# Side-chain changes in an antibody Fv directed at a viral TIR domain-containing protein

The target was a TIR domain-containing protein from a viral metagenome.

Target sequence: MLWVNNNLLKYQKFRDIFRETFDGTFLDLSKVSPSQLANEVDSIINHHTNCCVFLGYLEPGWMLESSHQTRIRKLFRKFPVAITTHFIESLPFSWKNEIDTFYTDAPLNKNGKANSVNNGSSIQE

Starting Fv, numbered sequentially along each chain: VH: EVQLVESGGGLVQPGGSLRLSCAASGFTVSDYAMHWVRKAPGKGLEWVARIYTDAGIIRYADSVKGRFTISADTSKNTAYLQMNSLRAEDTAVYYCSREDFFVSMTLEYWGQGTLVTVSS VL: DIQMTQSPSSLSASVGDRVTITCRASQDIYNELAWYQEKPGKAPKLLIYSADNLQSGVPSRFSGSRSGTDFTLTISSLQPEDFATYYCQQIASTVVTFGQGTKVEIK

Here is the predicted structure of the unmutated complex.
């Protein structure tokens, strides 16, 4: 289960709604250094059974590495995962059908802004 | 220039009620999670309640659940703690605090505190 | 609830000493721990967040570390203004809990 936020002004609201939605242990990885993040994700995949994982703001450069993409996909297939990113294009194209909630408050138009999305709610499970 | 000023403390009998106020300046109260934390004489810090108005989230410590109500009034930029059915063990200095925007449950700014004494 | 066991309950040290305060969580809380300083008659002040991140404006003699469920606050060279009570705080659950506090007395 993957939640995505592209509105940094709502970072805390997105985090808190995510935290309250899922029962498991809340793991906040937003302050883990980029050099350690892959190892921490692997540790969570291998050692936790009932958690939800908040990755915070993921830098586009980090998300371009295929090994990191593979790790995050394993993670959100096992646990609820939330990320914030300015660039939806930094996410693998194949993930677009796997996003359960897309959170934005920004107005969208046909001139290159992102399409309209749910306001942090989804009827999908 | 974030400031938090608590008021409404005082002496009250057991079973009585009191309402604490936390007047905020330098930010909008509904944009941040607000907390109440207390310190009883000779004891450590104890978390009491949290409200995040923009997200519609309210939480309480078990020791006060059902007796205390946290609220906020955005038009007055003020958070409140309504304390009912007060007990001697509720005697403490009560602080309000603003949570950090980026790090969950981390209490970045604190008021000066207001003293509540529950005594017959 | 997650219990935080803080030790020691008090200590005495001289100016210039290295001081170490420990908190142990009753379960894995990852890095979800903060440290606070409380001086008499003053509100608590945030020192460290996310186990080892120094808050802006806090002197660099303060540091935090994590080893499993054990968390440590270190003051590398104690100063007279560091006389205070120190608390750890866990935030890994929706219920916040503090350690019991450590009173640091300067000889």
């Amino acid at each position: 289960m993957l939640w995505v936020n592209n509105n940094l002004l709502k970072y805390q609201k997105f985090r808190d709604i995510f935290r309250e939605t899922f029962d498991g242990t809340f793991l906040d990885l937003s302050k883990v250094s980029p050099s350690q993040l892959a190892n921490e994700v692997d540790s969570i995949i291998n050692h936790h059974t009932n958690c939800c994982v908040f990755l915070g703001y993921l830098e586009p450069g980090w998300m371009l590495e295929s090994s990191h993409q593979t790790r995050i996909r394993k993670l959100f297939r096992k646990f609820p995962v939330a990320i914030t990113t300015h660039f939806i294009e930094s996410l693998p194209f194949s993930w677009k059908n796997e996003i359960d909630t897309f959170y934005t408050d920004a107005p969208l138009n046909k001139n290159g802004k992102a399409n309209s999305v749910n306001n942090g709610s989804s009827i999908q499970e | 220039e974030v400031q938090l000023v608590e008021s409404g403390g005082g002496l009250v009998q057991p079973g009585g009620s009191l309402r604490l106020s936390c007047a905020a300046s330098g930010f909008t109260v509904s944009d941040y999670a607000m907390h109440w934390v207390r310190k009883a004489p000779g004891k450590g810090l104890e978390w009491v309640a949290r409200i995040y108005t923009d997200a519609g989230i309210i939480r309480y410590a078990d020791s006060v659940k059902g007796r205390f109500t946290i609220s906020a009034d955005t038009s007055k930029n003020t958070a409140y703690l309504q304390m009912n059915s007060l007990r001697a063990e509720d005697t403490a200095v009560y602080y309000c605090s603003r949570e950090d925007f980026f790090v969950s449950m981390t209490l970045e700014y604190w008021g000066q505190g207001t003293l509540v004494t529950v005594s017959s | 609830d997650i219990q935080m066991t803080q030790s020691p309950s008090s200590l005495s040290a001289s100016v210039g000493d290295r001081v170490t305060i420990t908190c142990r969580a009753s379960q894995d809380i990852y890095n979800e721990l903060a440290w606070y300083q409380e001086k008499p008659g003053k509100a608590p002040k945030l020192l460290i967040y996310s186990a080892d991140n120094l808050q802006s404006g806090v002197p660099s003699r303060f540091s935090g570390s994590r080893s499993g469920t054990d968390f440590t606050l270190t003051i590398s060279s104690l100063q007279p203004e560091d006389f205070a009570t120190y608390y750890c705080q866990q935030i890994a659950s929706t219920v916040v809990t503090f350690g019991q506090g450590t009173k640091v007395e300067i000889k």

All structures, and the effect of every change on binding, were computed rather than measured.

## 1. Candidate L:Y30K

The first change replaced L:Tyr30 in CDR-L1 with lysine (H: and L: mark the binder's heavy and light chains; target residues carry no prefix). The starting Fv could not be placed reliably on the target, so the tyrosine had no assignable contacts. The variant showed reduced predicted binding. Its position was equally uncertain, leaving no structural explanation, and the starting Fv remained the parent sequence.

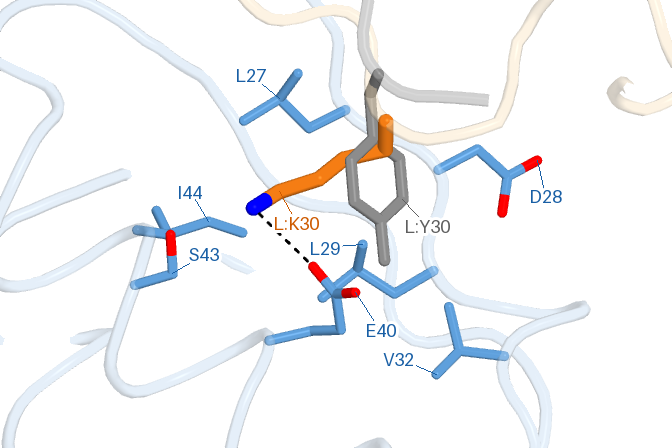
L:Y30K near target Leu27, Leu29 and Glu40, with the old side chain in gray, the new one in orange and target residues in blue. Dashes in these pictures mark polar contacts in a single prediction; some don't hold up in repeat predictions, and the text doesn't count them.

## 2. Candidate H:Y52H

H:Tyr52 in CDR-H2, likewise without assignable contacts, became histidine. Given this change, the variant was expected to surpass the parent sequence in binding. A defined complex emerged, in which H:His52 packed against Gln12, Lys13 and Asp16 and hydrogen-bonded to Asp16. The smaller, polar ring probably fitted this helical surface more closely while offering the carboxylate a partner. The change was carried forward.

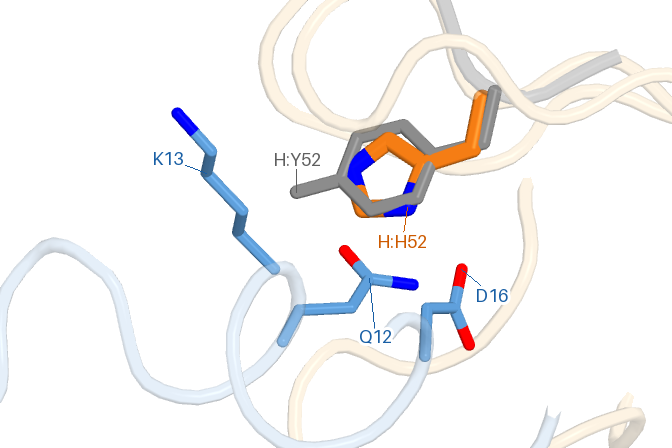
H:Y52H with target Gln12, Lys13 and Asp16.

## 3. Candidate H:A33N

H:Ala33 in CDR-H1, which only grazed Gln12 and Asp16, was changed to asparagine. The predicted affinity held steady. H:Asn33 hydrogen-bonded to Asp16 and, through its backbone, to Gln12, while salt bridges joined H:Asp31 to Lys10 and H:Arg50 to Glu20. However, H:His52 lost its own bond to Asp16, suggesting that polar contacts had been partly traded rather than added. The change was not kept.

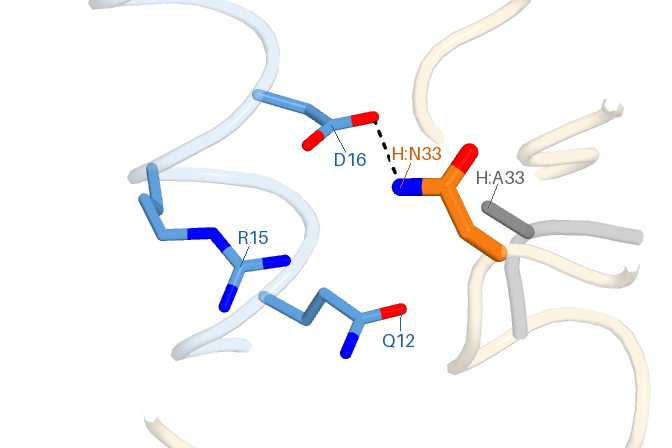
H:A33N with target Gln12, Arg15 and Asp16.

## 4. Candidate H:S104D with L:S93G

H:Ser104 in CDR-H3, which packed against and hydrogen-bonded to Arg15, became aspartate. In CDR-L3, L:Ser93, whose backbone bonded to Arg19, became glycine. Together, the changes appeared to disfavor predicted binding strongly, and no dependable complex remained. Aspartate might be expected to suit an arginine, but this site may favor a small neutral hydroxyl; alternatively, glycine may have loosened CDR-L3. The effects could not be separated, and both changes were discarded.

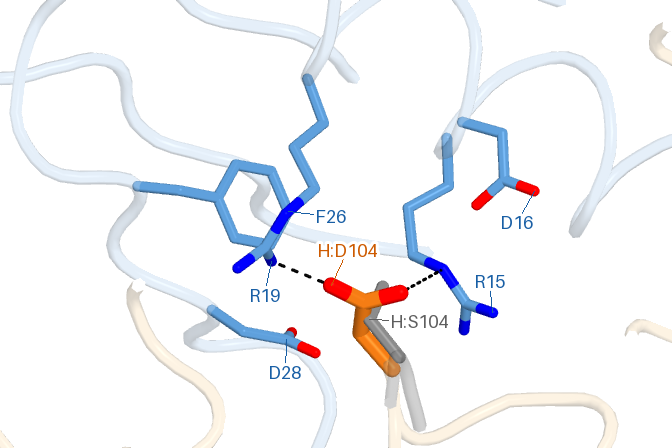
H:S104D with target Arg15, Asp16 and Arg19.

## 5. Candidate H:A55T

H:Ala55 in CDR-H2 rested against Lys13 and was replaced by threonine. The variant showed greatly reduced binding in the prediction, and its placement became uncertain. Threonine branches next to the backbone, so it may have crowded a close contact or strained the loop. Alanine was retained.

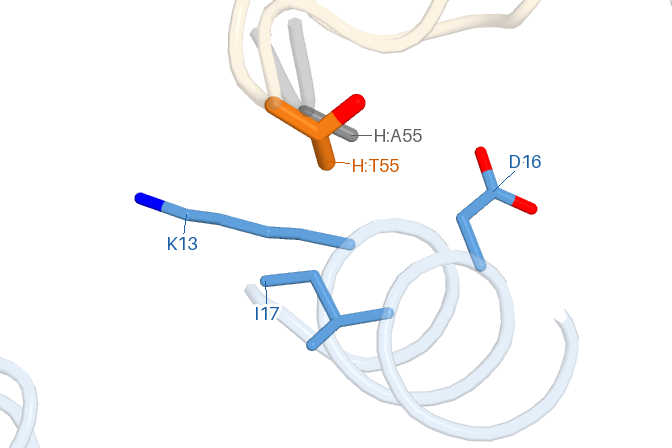
H:A55T with target Lys13, Asp16 and Ile17.

## 6. Candidate H:A55W

The same alanine beside Lys13 was changed to tryptophan. This variant was expected to fall far short of the parent sequence in binding, and it had no reliable binding mode. Although an indole can lie along a lysine side chain, the losses with both threonine and tryptophan suggested little room for anything larger than a methyl group. Alanine again stayed.

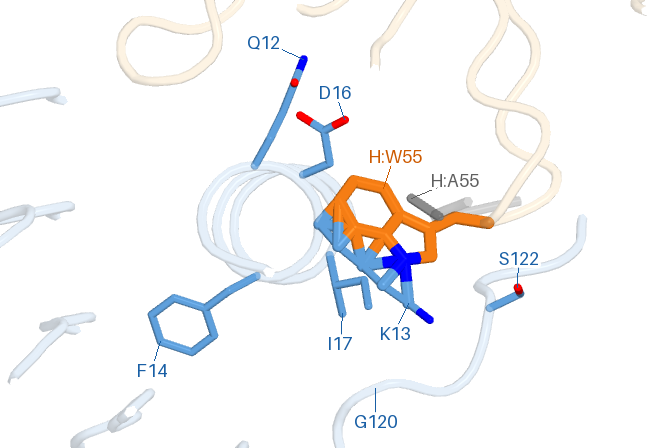
H:A55W with target Gln12, Lys13, Asp16 and Ile17.

## 7. Candidate H:F101Y

H:Phe101 in CDR-H3 packed against Tyr11 and Gln12, with its backbone bonded to Arg15. On its change to tyrosine, the computed affinity stayed level. Those contacts persisted, and the hydroxyl added hydrogen bonds to the backbone of Leu8, Leu9 and Tyr11. The new bonds may only have repaid the cost of removing water from these polar groups. Phenylalanine was kept.

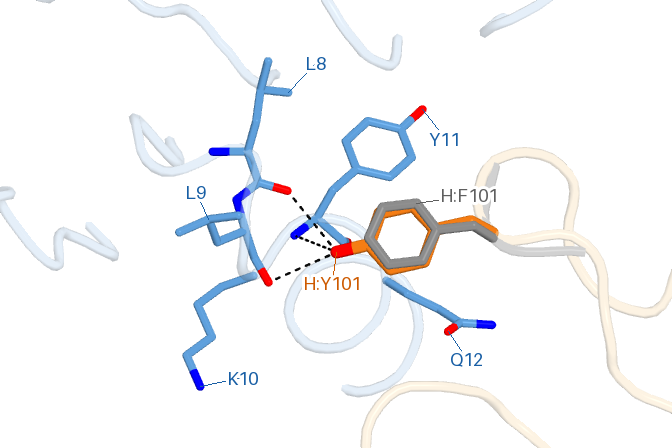
H:F101Y with target Leu8, Leu9, Tyr11 and Gln12.

## 8. Candidate L:Y30L with L:E32D

Two CDR-L1 residues were changed, L:Tyr30 to leucine and L:Glu32 to aspartate. The tyrosine had packed against Leu27, Leu29 and Glu40 and hydrogen-bonded to Glu40. The glutamate had touched Asp28 and bonded to its backbone, despite their like charges. As a pair, the changes appeared neutral for predicted binding. L:Leu30 touched only Leu27, and L:Asp32 retained only the charge opposition with Asp28. The lost contacts may have mattered little, although offsetting effects could not be excluded. Neither change was adopted.

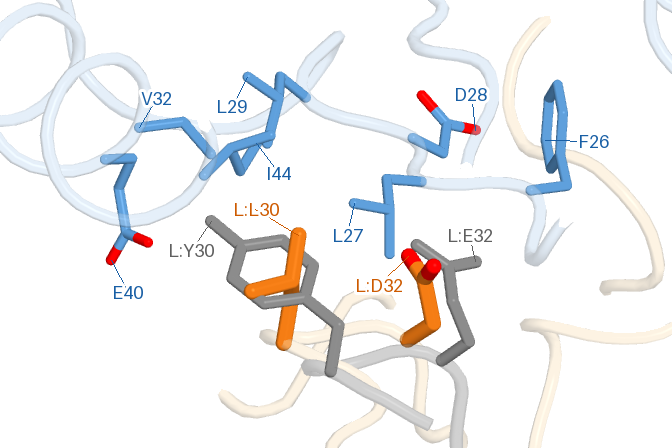
L:Y30L and L:E32D with target Leu27, Asp28, Leu29 and Glu40.

## 9. Candidate H:S104P

H:Ser104, the packing and hydrogen-bonding partner of Arg15, was changed to proline. The variant showed sharply reduced predicted binding and could no longer be positioned with confidence. Proline removes the hydroxyl and constrains the backbone, either of which could have disrupted CDR-H3. Along with the earlier aspartate-containing candidate, this was consistent with a preference for serine, which was retained.

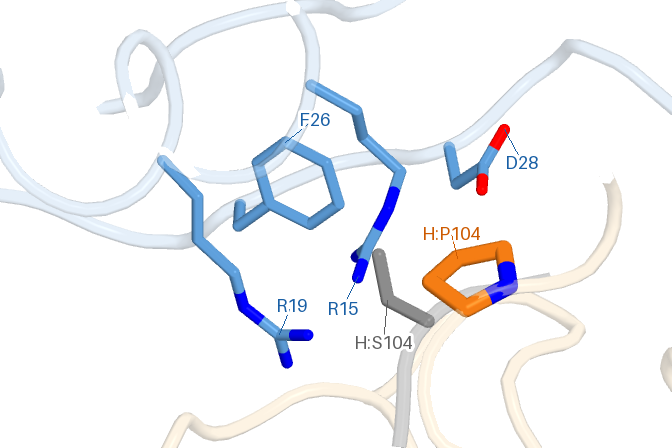
H:S104P with target Arg15 and Arg19.

## 10. Candidate L:E32I

L:Glu32, which touched Asp28 and bonded to its backbone, became isoleucine. The variant was expected to bind about as well as the parent sequence. L:Ile32 still packed against Asp28, but both the hydrogen bond and the charge repulsion were gone, and these may have cancelled out. The change was not kept.

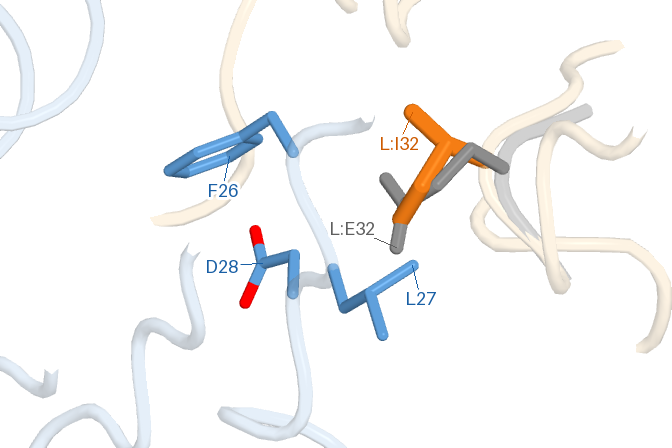
L:E32I with target Phe26, Leu27 and Asp28.

## 11. Candidate H:R59L with L:N53D

H:Arg59 in CDR-H2, which formed a salt bridge with Glu20, became leucine. L:Asn53 in CDR-L2, in marginal contact with Lys31, became aspartate. The predicted affinity declined steeply, and the complex lost its defined arrangement. Removal of the salt bridge was the more plausible cause, since leucine offers a carboxylate no partner, but neither change was tested alone. Both were dropped.

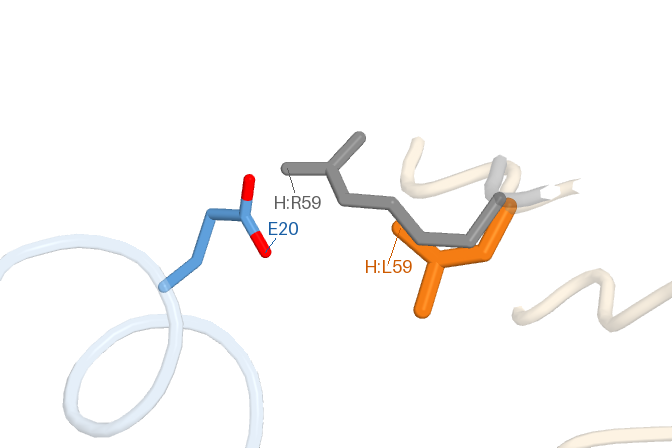
H:R59L with target Glu20.

## 12. Candidate L:T94R

L:Thr94 in CDR-L3 packed against Arg19 and Glu20 and was replaced by arginine. Taken on its own, the change appeared to favor binding in the prediction. L:Arg94 packed against Glu20, formed salt bridges with Glu20 and Asp23, and hydrogen-bonded to the backbone of Glu20 and Phe22. A long cationic side chain probably suited this helix end, where carboxylates and backbone carbonyls gather. Elsewhere, H:Glu99 lost a bond to Gln12, and H:Tyr32 gained packing there. The variant became the parent sequence.

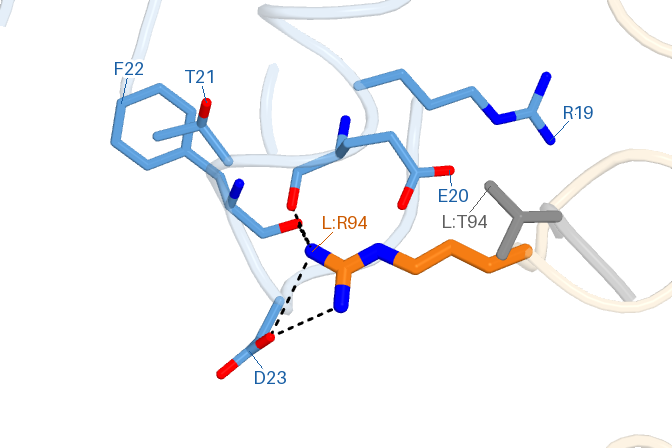
L:T94R with target Arg19, Glu20, Phe22 and Asp23.

## 13. Candidate L:I91G

L:Ile91 in CDR-L3, which engaged Arg19 through a backbone hydrogen bond, was changed to glycine. The variant showed improved predicted binding. That bond survived while neighboring contacts shifted: L:Asn31 replaced L:Glu32 in bonding to the Asp28 backbone, and L:Glu32 packed against Phe26. At Gln12, H:Glu99 regained its bond and H:Tyr32 lost its packing. Removing a bulky side chain may have allowed the loops to settle more favorably. The change was carried forward.

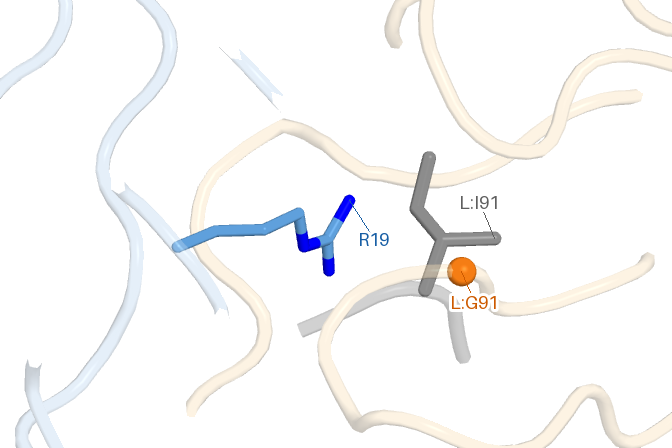
L:I91G with target Arg19.

## 14. Candidate L:N53I

L:Asn53, at the fringe of Lys31, became isoleucine. The variant was expected to match the parent sequence in binding. L:Ile53 packed against Lys31, but added contact with a flexible, probably exposed lysine seemed to be worth little. Asparagine was retained.

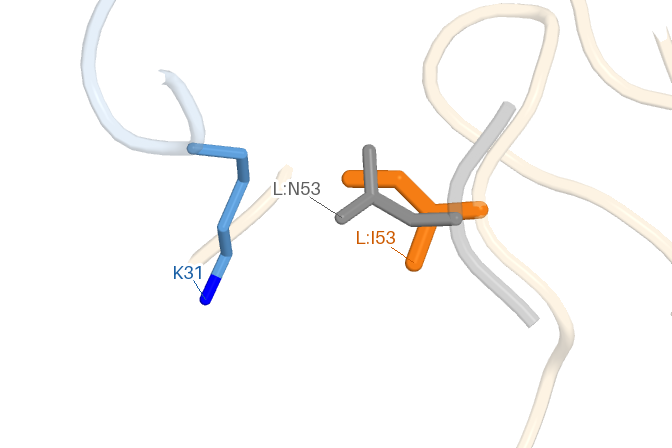
L:N53I with target Lys31.

## 15. Candidate H:V103A

H:Val103 in CDR-H3 packed against Lys31 and was shortened to alanine. The modelled affinity held steady. H:Ala103 only brushed Arg15 and Lys31, while L:Ser50 took up packing against Lys31, perhaps compensating for the loss. The parent sequence was unchanged.

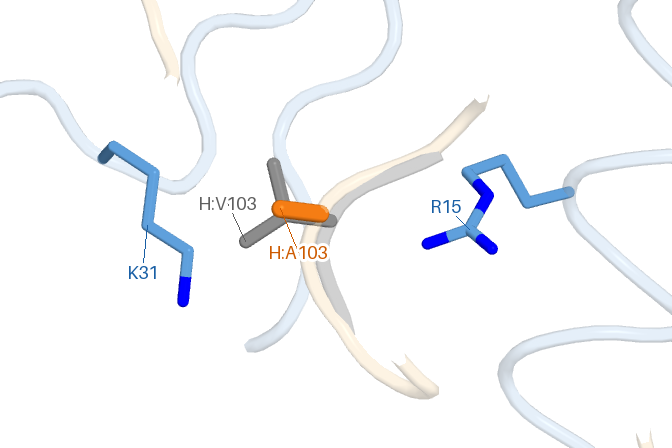
H:V103A with target Arg15 and Lys31.

## 16. Candidate H:H52L

H:His52, packed against Gln12, Lys13 and Asp16 and bonded to Asp16, was changed to leucine. By itself, this appeared to disfavor predicted binding. H:Leu52 still touched Gln12 and Asp16 but lost the hydrogen bond and the Lys13 contact. The backbone bonds from H:Asp100 to Gln12 and H:Phe101 to Arg15 also disappeared, and H:Arg50 lay close to the like-charged Arg15. Since histidine outperformed both tyrosine and leucine, the site probably needed compactness and hydrogen bonding together. Histidine was kept.

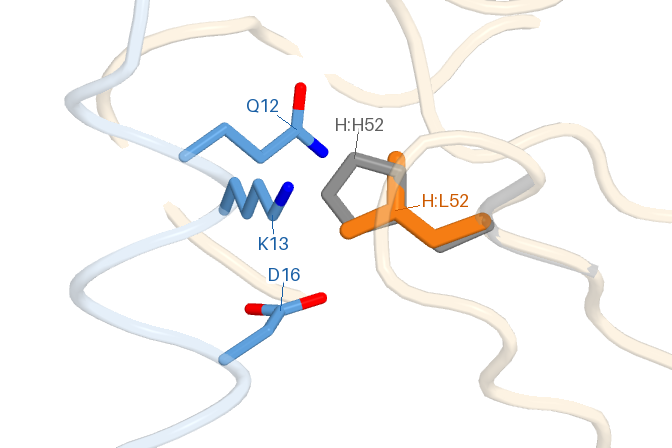
H:H52L with target Gln12, Lys13 and Asp16.

## 17. Candidate H:D100L with H:V103A

In CDR-H3, H:Asp100, whose backbone bonded to Gln12, became leucine, and H:Val103, which lay against Lys31, became alanine. The variant showed improved computed binding. Both new residues made only slight contact, H:Leu100 with Gln12 and Arg15, and H:Ala103 with Arg15 and Asp28. However, H:Ser104 gained a hydrogen bond to Arg15 and packing against Arg19, and H:Tyr32 again met Gln12. H:Glu99 lost its bond to Gln12 and its salt bridge with Arg15, but escaped repulsion from Asp16.

Because H:V103A alone had been neutral in the same parent sequence, the gain pointed to H:D100L, alone or in combination, probably through a rearrangement of the loop. Both changes were kept.

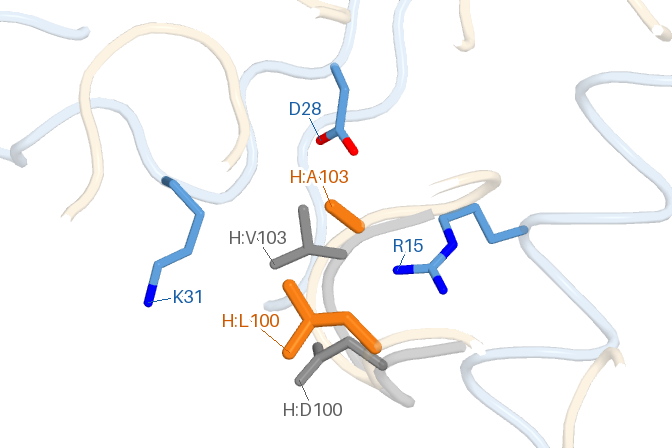
H:D100L and H:V103A with target Arg15, Asp28 and Lys31.

## The resulting design and the preferences of the target

The best design combined H:Y52H, H:D100L, H:V103A, L:I91G and L:T94R. It was predicted to bind far better than the starting Fv, with a confidently modelled interface.

Final Fv: VH: EVQLVESGGGLVQPGGSLRLSCAASGFTVSDYAMHWVRKAPGKGLEWVARIHTDAGIIRYADSVKGRFTISADTSKNTAYLQMNSLRAEDTAVYYCSRELFFASMTLEYWGQGTLVTVSS VL: DIQMTQSPSSLSASVGDRVTITCRASQDIYNELAWYQEKPGKAPKLLIYSADNLQSGVPSRFSGSRSGTDFTLTISSLQPEDFATYYCQQGASRVVTFGQGTKVEIK

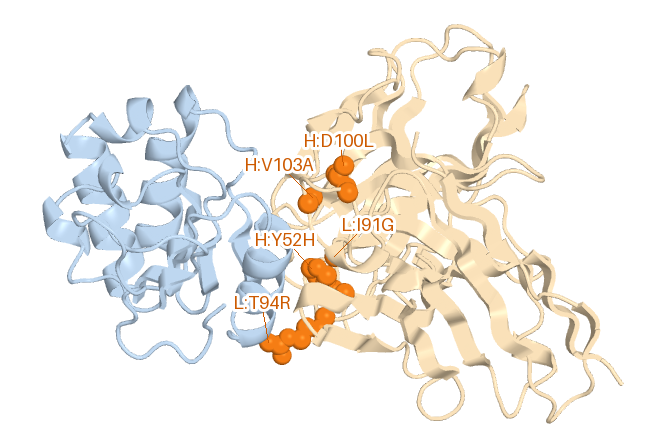
The whole final complex, with the target in pale blue, the binder in pale orange and side chains that differ from the start as orange spheres.

The predicted interface centered on the target's charged, largely helical stretch from Lys10 to Asp23. The predictions favored a compact hydrogen-bonding ring at H:52, facing Asp16, and arginine at L:94, facing Glu20 and Asp23. Complementary charges surrounded these positions, with H:Arg50 meeting Asp16, H:Arg59 meeting Glu20, and H:Asp54 meeting Lys10 and Lys13.

The target's arginines were held mainly by neutral groups: Arg15 by H:Ser104 and the backbone of H:Phe101 and H:Phe102, and Arg19 by the backbone of L:Gly91, L:Ala92 and L:Ser93. Small residues were favored at H:55, H:104 and L:91, and leucine was preferred to aspartate at H:100, at least alongside H:Ala103. Either phenylalanine or tyrosine served at H:101 against Tyr11 and Gln12.

The predictions argued against enlarging H:Ala55, placing proline at H:104 or tyrosine or leucine at H:52, and, from the unplaced starting Fv, lysine at L:30. Less certainly, because they were tested only in pairs, they cautioned against H:S104D with L:S93G and H:R59L with L:N53D. Extra packing against Lys31 and extra hydrogen bonds from H:33 or H:101 brought no predicted benefit.